Substitutions in a minibinder against an Alteromonadales solute-binding protein

The surface this binder covers is a patch of loops and short stretches of helix and strand, where acidic side chains sit among aromatic rings and an exposed proline. It belongs to a solute-binding protein family 3/N-terminal domain-containing protein from Alteromonadales, and the sequence may represent just one domain.

Target sequence: MMNKLTPLIMLSLVSFLANSATITIRSDVWFPMNAAPGATPAGYMIDFANEIFNAAGHQIEYKTMPWERAVKQVRDGKFDCVIGAYTDDAPDFIFPKESWGTDVSSFYVQAADSWRFKGDDSLKGKKIGIISGYSYGDKMDALIKANPASYKAATGNDALEKNLKKLNAGRLDIVIESQAVGAAKVSELGLSANIVSGGEDGNPTPLYIACSPSKASSQEYIDIIDKGTKQLRESGKLKQILSVYGLNDWK

Starting binder, 87 residues: MEKPKKISFEVTKESLEEIREFLKSLPEEDLEKVKEKFKKAKENRRGRGKGWGFRVNADNGDVLVFWFSSETTEEEVEAFEKILKEL

Folding the sequences together gives this model.
């Protein structure tokens, strides 16, 4: 009479196994948020997605393509989510409550320099590194146009690296770049002891993973993302992941 | 009592008349939110991609979405803007 209970208990345990899904993520490359597929480090938002979805019994499939194609194909329901989105990039998408970072322009300076950004007038008399062809927003772009002697444009795939090396050598006073992009490059170059942020231009804009408006699964994925992001932050894992990229928690 | 809805328009030559009629049906306060959000979104576009848009939380809880694909012409954006100015 006791021989049948053990197999039934085992069958009951098997019936509680969650179904695994593969969540398809598409984007262009935007380091440190996301690198090329297969890169090490992968990008901190890819690390978040892996941690969160693996803990929920799922996997991700991350591939890159041009941003406009990623948005279109996710909108059309071919793929599940884009990563590194502002709400204004795809306002019809399903967004989590929790952001996965912010974007804000930062003024990088030598650590020994006491200068800090205190408005546009504080930029007067400075040699300021920028990247040729970038937009820094309407106000900053107007300042650059009006002050061509002060703003030094670098070109090429390594423009930011060139600017940070000039800053380190004292050939520039300031380098303008996204806070996260700049911090990651400073860390990559081994310059974190000598180059710091001297302040930000304006309010940070939240960045998100965002999921298809045309797929019924999207709200479930977004709920998993919101719960998982809170858990990563509370456990200290979010801080640990960000430290690989020279970043701090944006909250 | 109706549940809140998400009402989404792609802005195209083909949708402009439907959009005009929808905007005319909005309470004044919601129409002003649409105007303000459009202005801010247009001014604050970053150069990441050509597709863009904005969303508005209407007073009744509905979410209004207007979006412009990467194929949207400047003429279409200007036509949408003209509708907002006329209302």
């Amino acid at each position: 009479m006791m021989n049948k209970l053990t197999p039934l208990i085992m069958l009951s345990l098997v019936s509680f196994l969650a179904n695994s899904a593969t969540i398809t993520i598409r984007s262009d490359v935007w380091f440190p948020m996301n690198a090329a597929p297969g890169a090490t480090p992968a990008g901190y938002m890819i690390d978040f997605a892996n941690e969160i979805f693996n803990a929920a019994g799922h996997q991700i499939e991350y591939k890159t393509m041009p941003w406009e194609r990623a948005v279109k194909q996710v909108r059309d329901g071919k793929f599940d989510c884009v990563i590194g989105a502002y709400t204004d990039d795809a306002p019809d998408f399903i967004f989590p409550k929790e952001s996965w970072g912010t974007d804000v322009s930062s003024f990088y300076v030598q650590a020994a320099d006491s200068w800090r950004f205190k408005g546009d007038d504080s930029l007067k008399g400075k040699k300021i590194g920028i990247i040729s062809g970038y937009s820094y927003g309407d106000k900053m772009d107007a300042l650059i146009k009006a002050n061509p002697a002060s703003y030094k444009a670098a070109t090429g795939n390594d423009a930011l690296e060139k600017n940070l090396k000039k800053l380190n050598a004292g050939r520039l006073d300031i380098v303008i770049e996204s806070q996260a992009v700049g911090a990651a490059k400073v860390s990559e170059l081994g310059l974190s002891a000598n180059i710091v942020s001297g302040g930000e231009d304006g309010n940070p804009t939240p960045l998100y993973i965002a999921c298809s408006p045309s797929k019924a699964s999207s709200q479930e994925y977004i709920d998993i993302i919101d719960k998982g992001t809170k858990q990563l932050r509370e456990s200290g894992k979010l801080k640990q992941i960000l430290s690989v990229y020279g970043l701090n928690d944006w909250k | 009592m109706e549940k809140p809805k998400k009402i989404s328009f792609e802005v195209t030559k083909e949708s402009l008349e439907e959009i005009r009629e929808f905007l005319k049906s909005l309470p004044e306060e919601d129409l002003e939110k649409v105007k303000e959000k459009f202005k801010k979104a247009k001014e604050n576009r970053r150069g990441r991609g050509k597709g863009w848009g904005f969303r508005v939380n209407a007073d009744n809880g509905d979410v209004l979405v207007f979006w412009f694909s990467s194929e949207t012409t400047e003429e279409e954006v200007e036509a949408f803007e003209k509708i907002l100015k006329e209302l």

All structures here are computed, and the effect of each substitution is inferred from those predictions rather than measured. Each mutant is made from, and compared with, the best design so far, which I call the incumbent. Both chains have a W67, so watch whose is meant.

1. G51S is predicted to enhance affinity. Binder G51 lies in a loop and hydrogen bonds through its backbone to E68, on a target helix. Serine keeps that bond and adds one from its side chain. A small hydroxyl is a natural partner for a carboxylate, which probably explains the gain. This mutant becomes the incumbent.

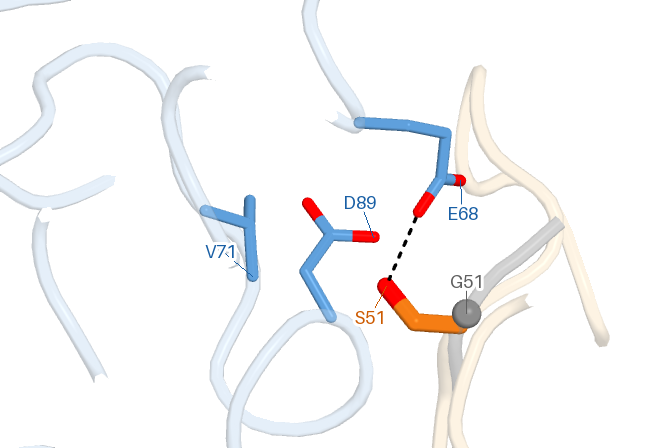
G51S near target E68, V71 and D89, with the old side chain in gray, the new one in orange and target residues in blue. Here and below, any dashes link polar atoms that lie close in one sampled model; the discussion ignores those that don't recur across predictions.

2. For W52L, predicted affinity is far lower than the incumbent's, and no reliable binding pose emerges. Binder W52, in the second strand, only grazes target D88, D89 and P91, so its contacts do not explain the loss. The large ring may be supporting the binder's own structure.

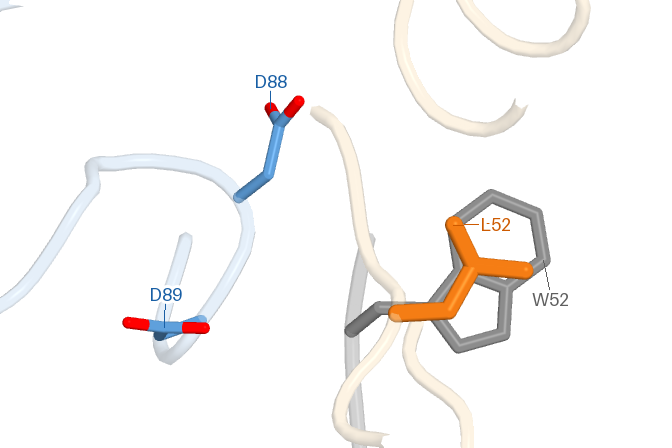
W52L with target D88 and D89.

3. Here's the deal with R48Y: it is expected to bind much worse. Binder R48 reaches from a loop to form a salt bridge with target D28, pack against target D28, W30 and W67, and hydrogen bond to the backbone of target G84. An acid, aromatic rings and a backbone carbonyl together suit arginine's flat, positive tip. Tyrosine offers a ring but no charge, and the model cannot place the mutant with confidence.

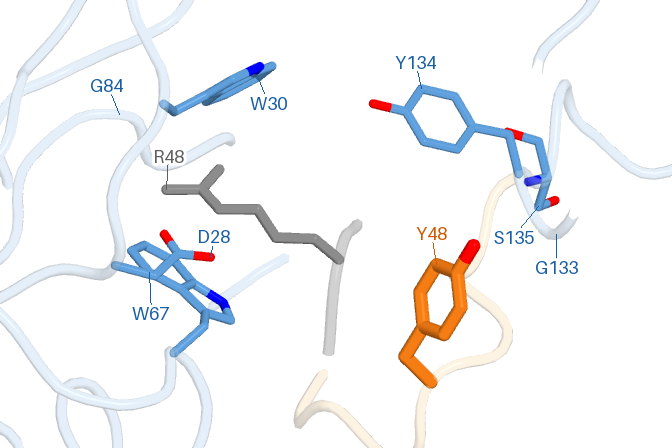
R48Y laid onto the earlier design's pose, with target D28, W30, W67, G84, G133, Y134 and S135.

4. R48E gets flagged for a large predicted affinity loss, with no dependable pose. Glutamate would bring negative charge toward target D28 and cannot donate arginine's hydrogen bond to target G84. Repulsion may contribute, but uncharged tyrosine also does badly, so losing arginine may be enough.

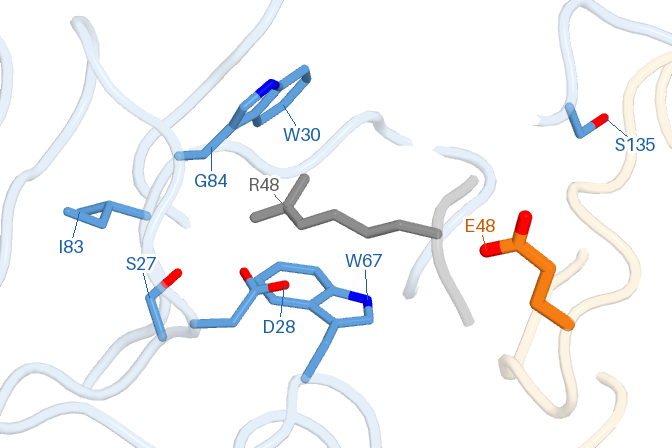
R48E laid onto the earlier design's pose, with target S27, D28, W30, W67, I83, G84 and S135.

5. Following G53A, the target is predicted to be bound far more weakly. Binder G53, in the second strand, makes a backbone-to-backbone hydrogen bond with target D88. Alanine could in principle do the same, yet the modelled complex becomes uncertain. The two backbones probably approach too closely to admit a methyl group, or the strand needs a conformation that favors glycine.

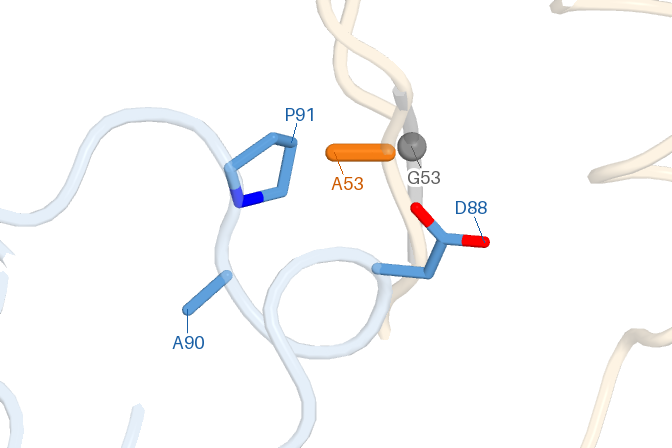
G53A laid onto the earlier design's pose, with target D88, A90 and P91.

6. R48V sends predicted affinity sharply down and leaves no convincing pose. Valine is short, branched and nonpolar. It presumably cannot reach the target tryptophans as arginine does, and it has nothing to offer target D28 or the G84 backbone.

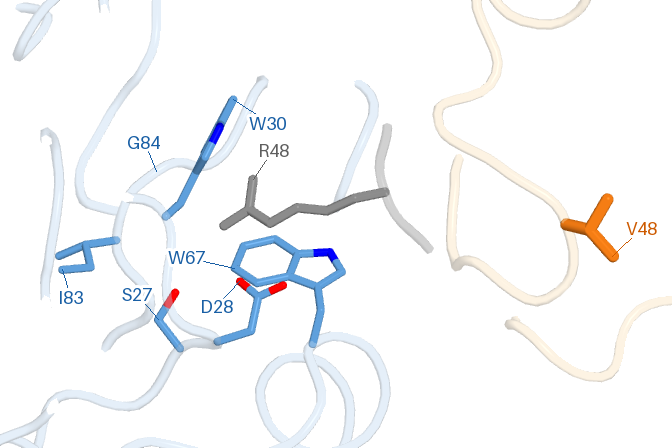
R48V laid onto the earlier design's pose, with target S27, D28, W30, W67, I83 and G84.

7. F54M comes out as strongly affinity-reducing in the prediction. Both phenylalanine and methionine at this second-strand position merely brush target D88 and P91. The visible change is next door, where binder R55 stops packing on target P91. My inference is that the rigid ring helps hold the strand in position, and flexible methionine does so less well.

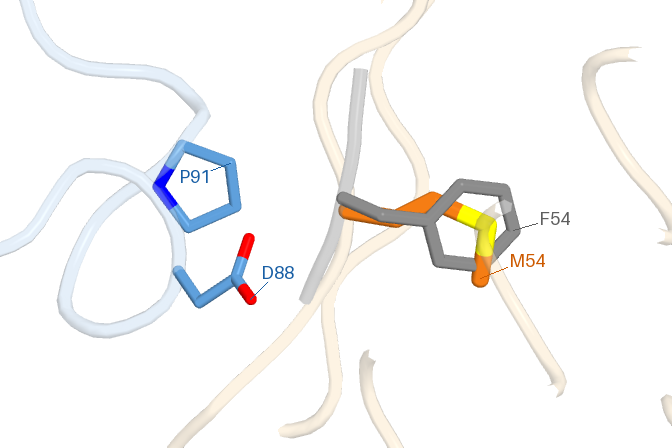
F54M with target D88 and P91.

8. With K50E, computed affinity is much lower and the binder's placement is unresolved. Binder K50, in the loop, hydrogen bonds to target E68 through its backbone, which glutamate retains. The likelier trouble is electrostatic, since a positive side chain turns negative beside a target carboxylate.

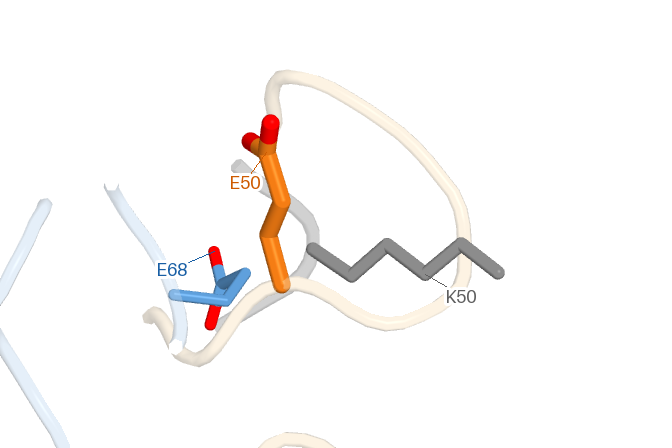
K50E with target E68.

9. The story with R48I is that it should bind far worse, according to the model, which finds no trustworthy pose. Isoleucine is a little larger than valine but equally unable to make arginine's polar contacts with target D28 and G84. Hydrophobicity alone seems insufficient beside the target tryptophans.

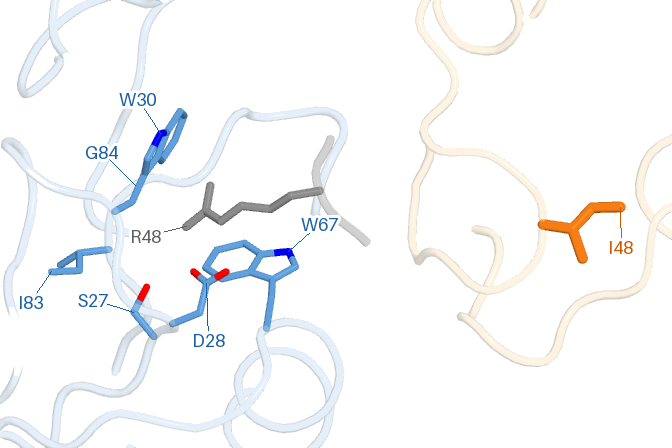
R48I laid onto the earlier design's pose, with target S27, D28, W30, W67, I83 and G84.

10. S51W draws a flag for a steep drop in predicted affinity, and the pose is no longer credible. The substitution removes the hydroxyl that bonds to target E68. Glycine lacks that hydroxyl too and still gives a modelled complex, so the indole's bulk against the target helix is the more plausible problem.

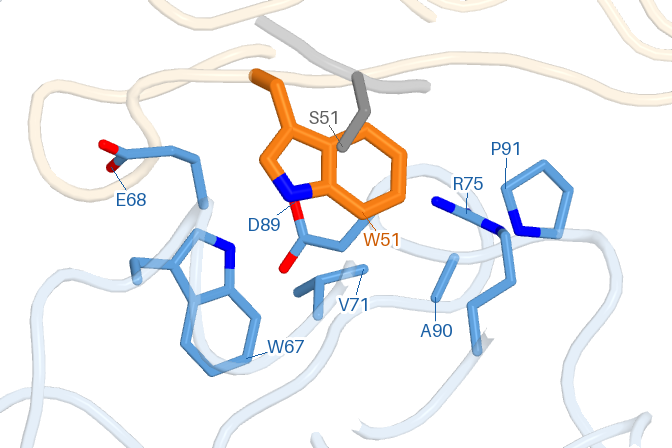
S51W with target W67, E68, V71, R75, D89, A90 and P91.

11. After R48L, the target is expected to be held much less well, again without a settled pose. Leucine branches farther from the backbone than valine or isoleucine, but that does not help. Aromatic, acidic and aliphatic replacements all fare badly, suggesting that this site depends on arginine's combination of reach, charge and hydrogen bond donors.

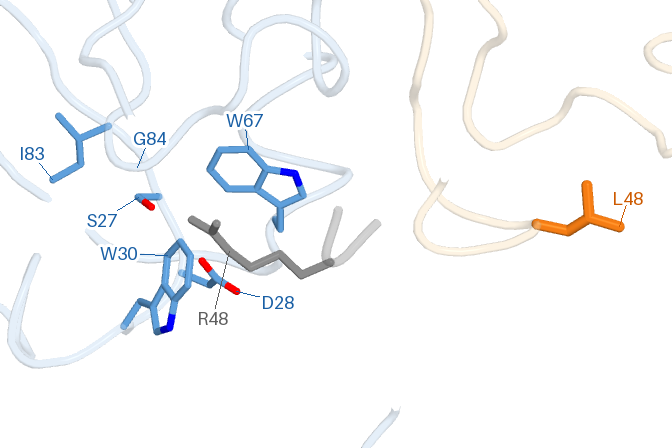
R48L laid onto the earlier design's pose, with target S27, D28, W30, W67, I83 and G84.

12. K50Y leaves predicted affinity about flat. The backbone bond to target E68 gives way to tyrosine packing on target W67. Elsewhere, binder R46 gains a salt bridge with target D89 and binder R55 packs on target F95, while binder R48 loses its salt bridge and packing with target D28 and its packing on target W30. These changes may cancel, so even the D28 bridge appears tradable. Position 50 seems to tolerate losing its positive charge better than gaining a negative one. The incumbent stays, with K50.

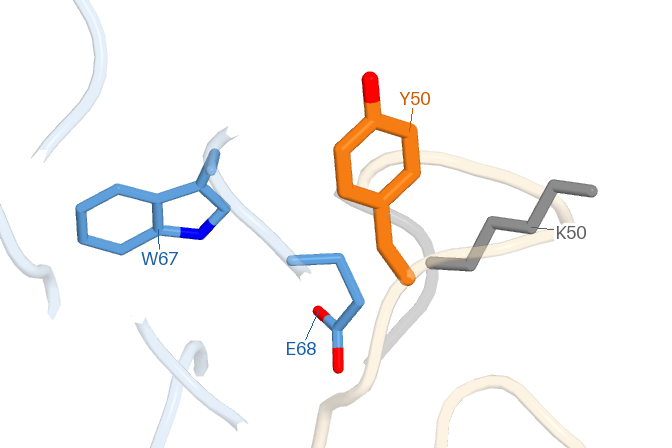
K50Y with target W67 and E68.

13. R46S is predicted to reduce affinity greatly, with no clear docking arrangement. Binder R46, in the loop, packs on target Y86 in the starting design but only skims target Y86 and T205 in the incumbent. Such light contact does not account for the result. A long, positive side chain may matter for its general attraction to this acidic surface.

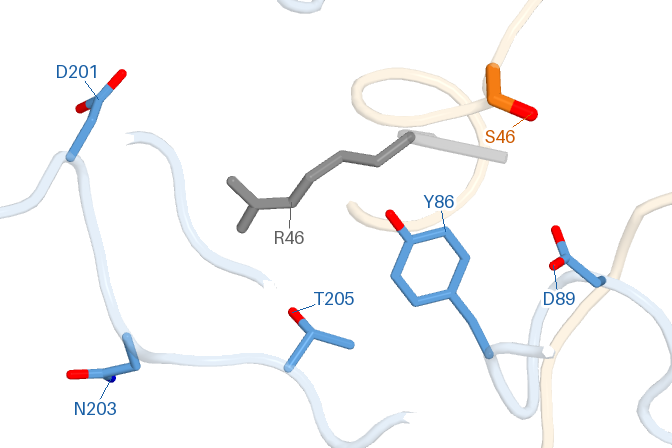
R46S with target Y86, D89, D201, N203 and T205.

14. For V65A, modelled affinity is higher than the incumbent's. Binder V65, in the third strand, packs on target P91 and D92, whereas alanine touches only P91. Trimming the side chain may ease crowding or take nonpolar bulk away from the aspartate, while preserving the proline contact. The new incumbent carries G51S+V65A.

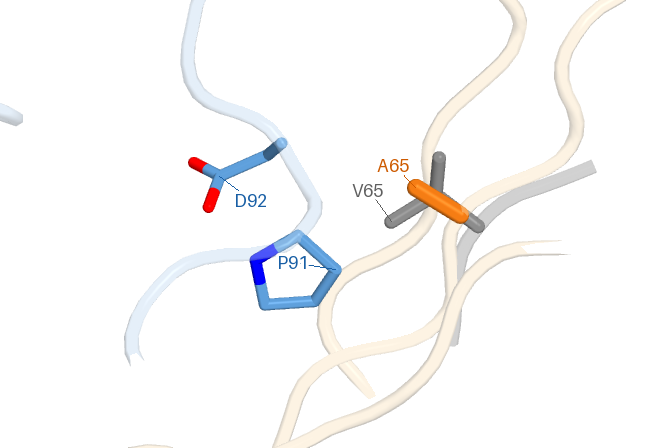
V65A with target P91 and D92.

15. What about W67Y in the binder? It is predicted to bind about the same. Like tryptophan, tyrosine at this third-strand position packs on target R75, P91 and D92, and the mutant also gains packing between binder K6 and target D92. Either ring apparently gives enough flat surface for the target's arginine and proline. The incumbent keeps its tryptophan.

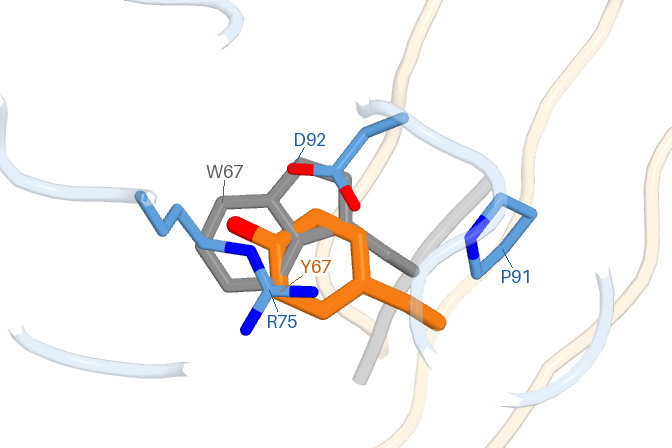
Binder W67Y with target R75, P91 and D92.

16. A41V is flagged for a predicted affinity gain. Binder A41, in the second helix, hardly reaches target D88, while valine packs against it. Binder R48 also gains packing on target Y86 and D89 and a backbone hydrogen bond to D89. The extra methyl groups plausibly fill a gap and help seat the neighboring loop. This mutant becomes the incumbent.

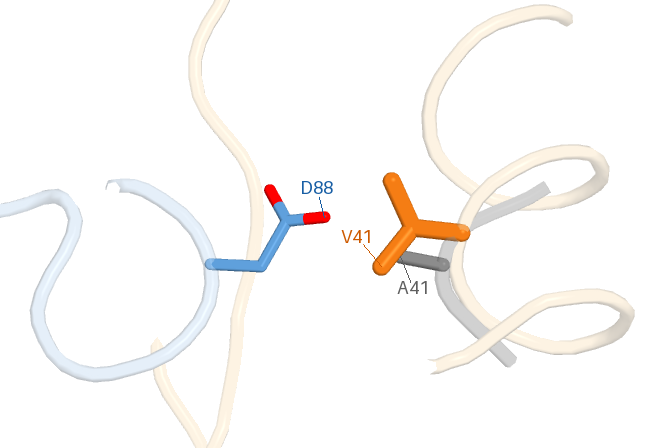
A41V with target D88.

The best design overall is A41V+G51S+V65A. It has a confidently modelled interface and is predicted to bind far better than the starting design.

Final binder: MEKPKKISFEVTKESLEEIREFLKSLPEEDLEKVKEKFKKVKENRRGRGKSWGFRVNADNGDVLAFWFSSETTEEEVEAFEKILKEL

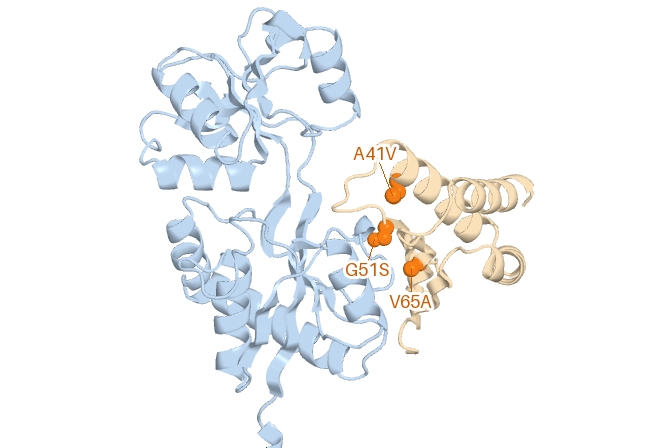
The whole final complex, with the target in pale blue, the binder in pale orange and side chains that differ from the start as orange spheres.

So what does this target want? The predictions favor arginine at binder position 48 above all. In the final model it pairs with target D28, packs on target W30, W67, Y86 and D89, and hydrogen bonds to the backbones of target I83 and G84. They also favor arginine over serine at binder position 46, which ends up in a salt bridge with target D103. Facing target E68, they prefer a small hydrogen bond donor at binder position 51 and accept lysine or tyrosine at 50.

Along target D88 to F93, close fit seems to matter most. The binder does best in the models with glycine at 53 for the backbone bond to target D88, valine at 41 against that same residue, alanine at 65 against target P91, and tryptophan or tyrosine at 67. Binder K6 and R55 hydrogen bond to the target backbone here, though neither is tested by substitution.

The predictions argue against acidic residues at binder positions 48 and 50, hydrophobic stand-ins for R48, a bulky ring at 51 and even a methyl group at 53. They also favor keeping the binder's aromatic W52 and F54, however little those touch the target.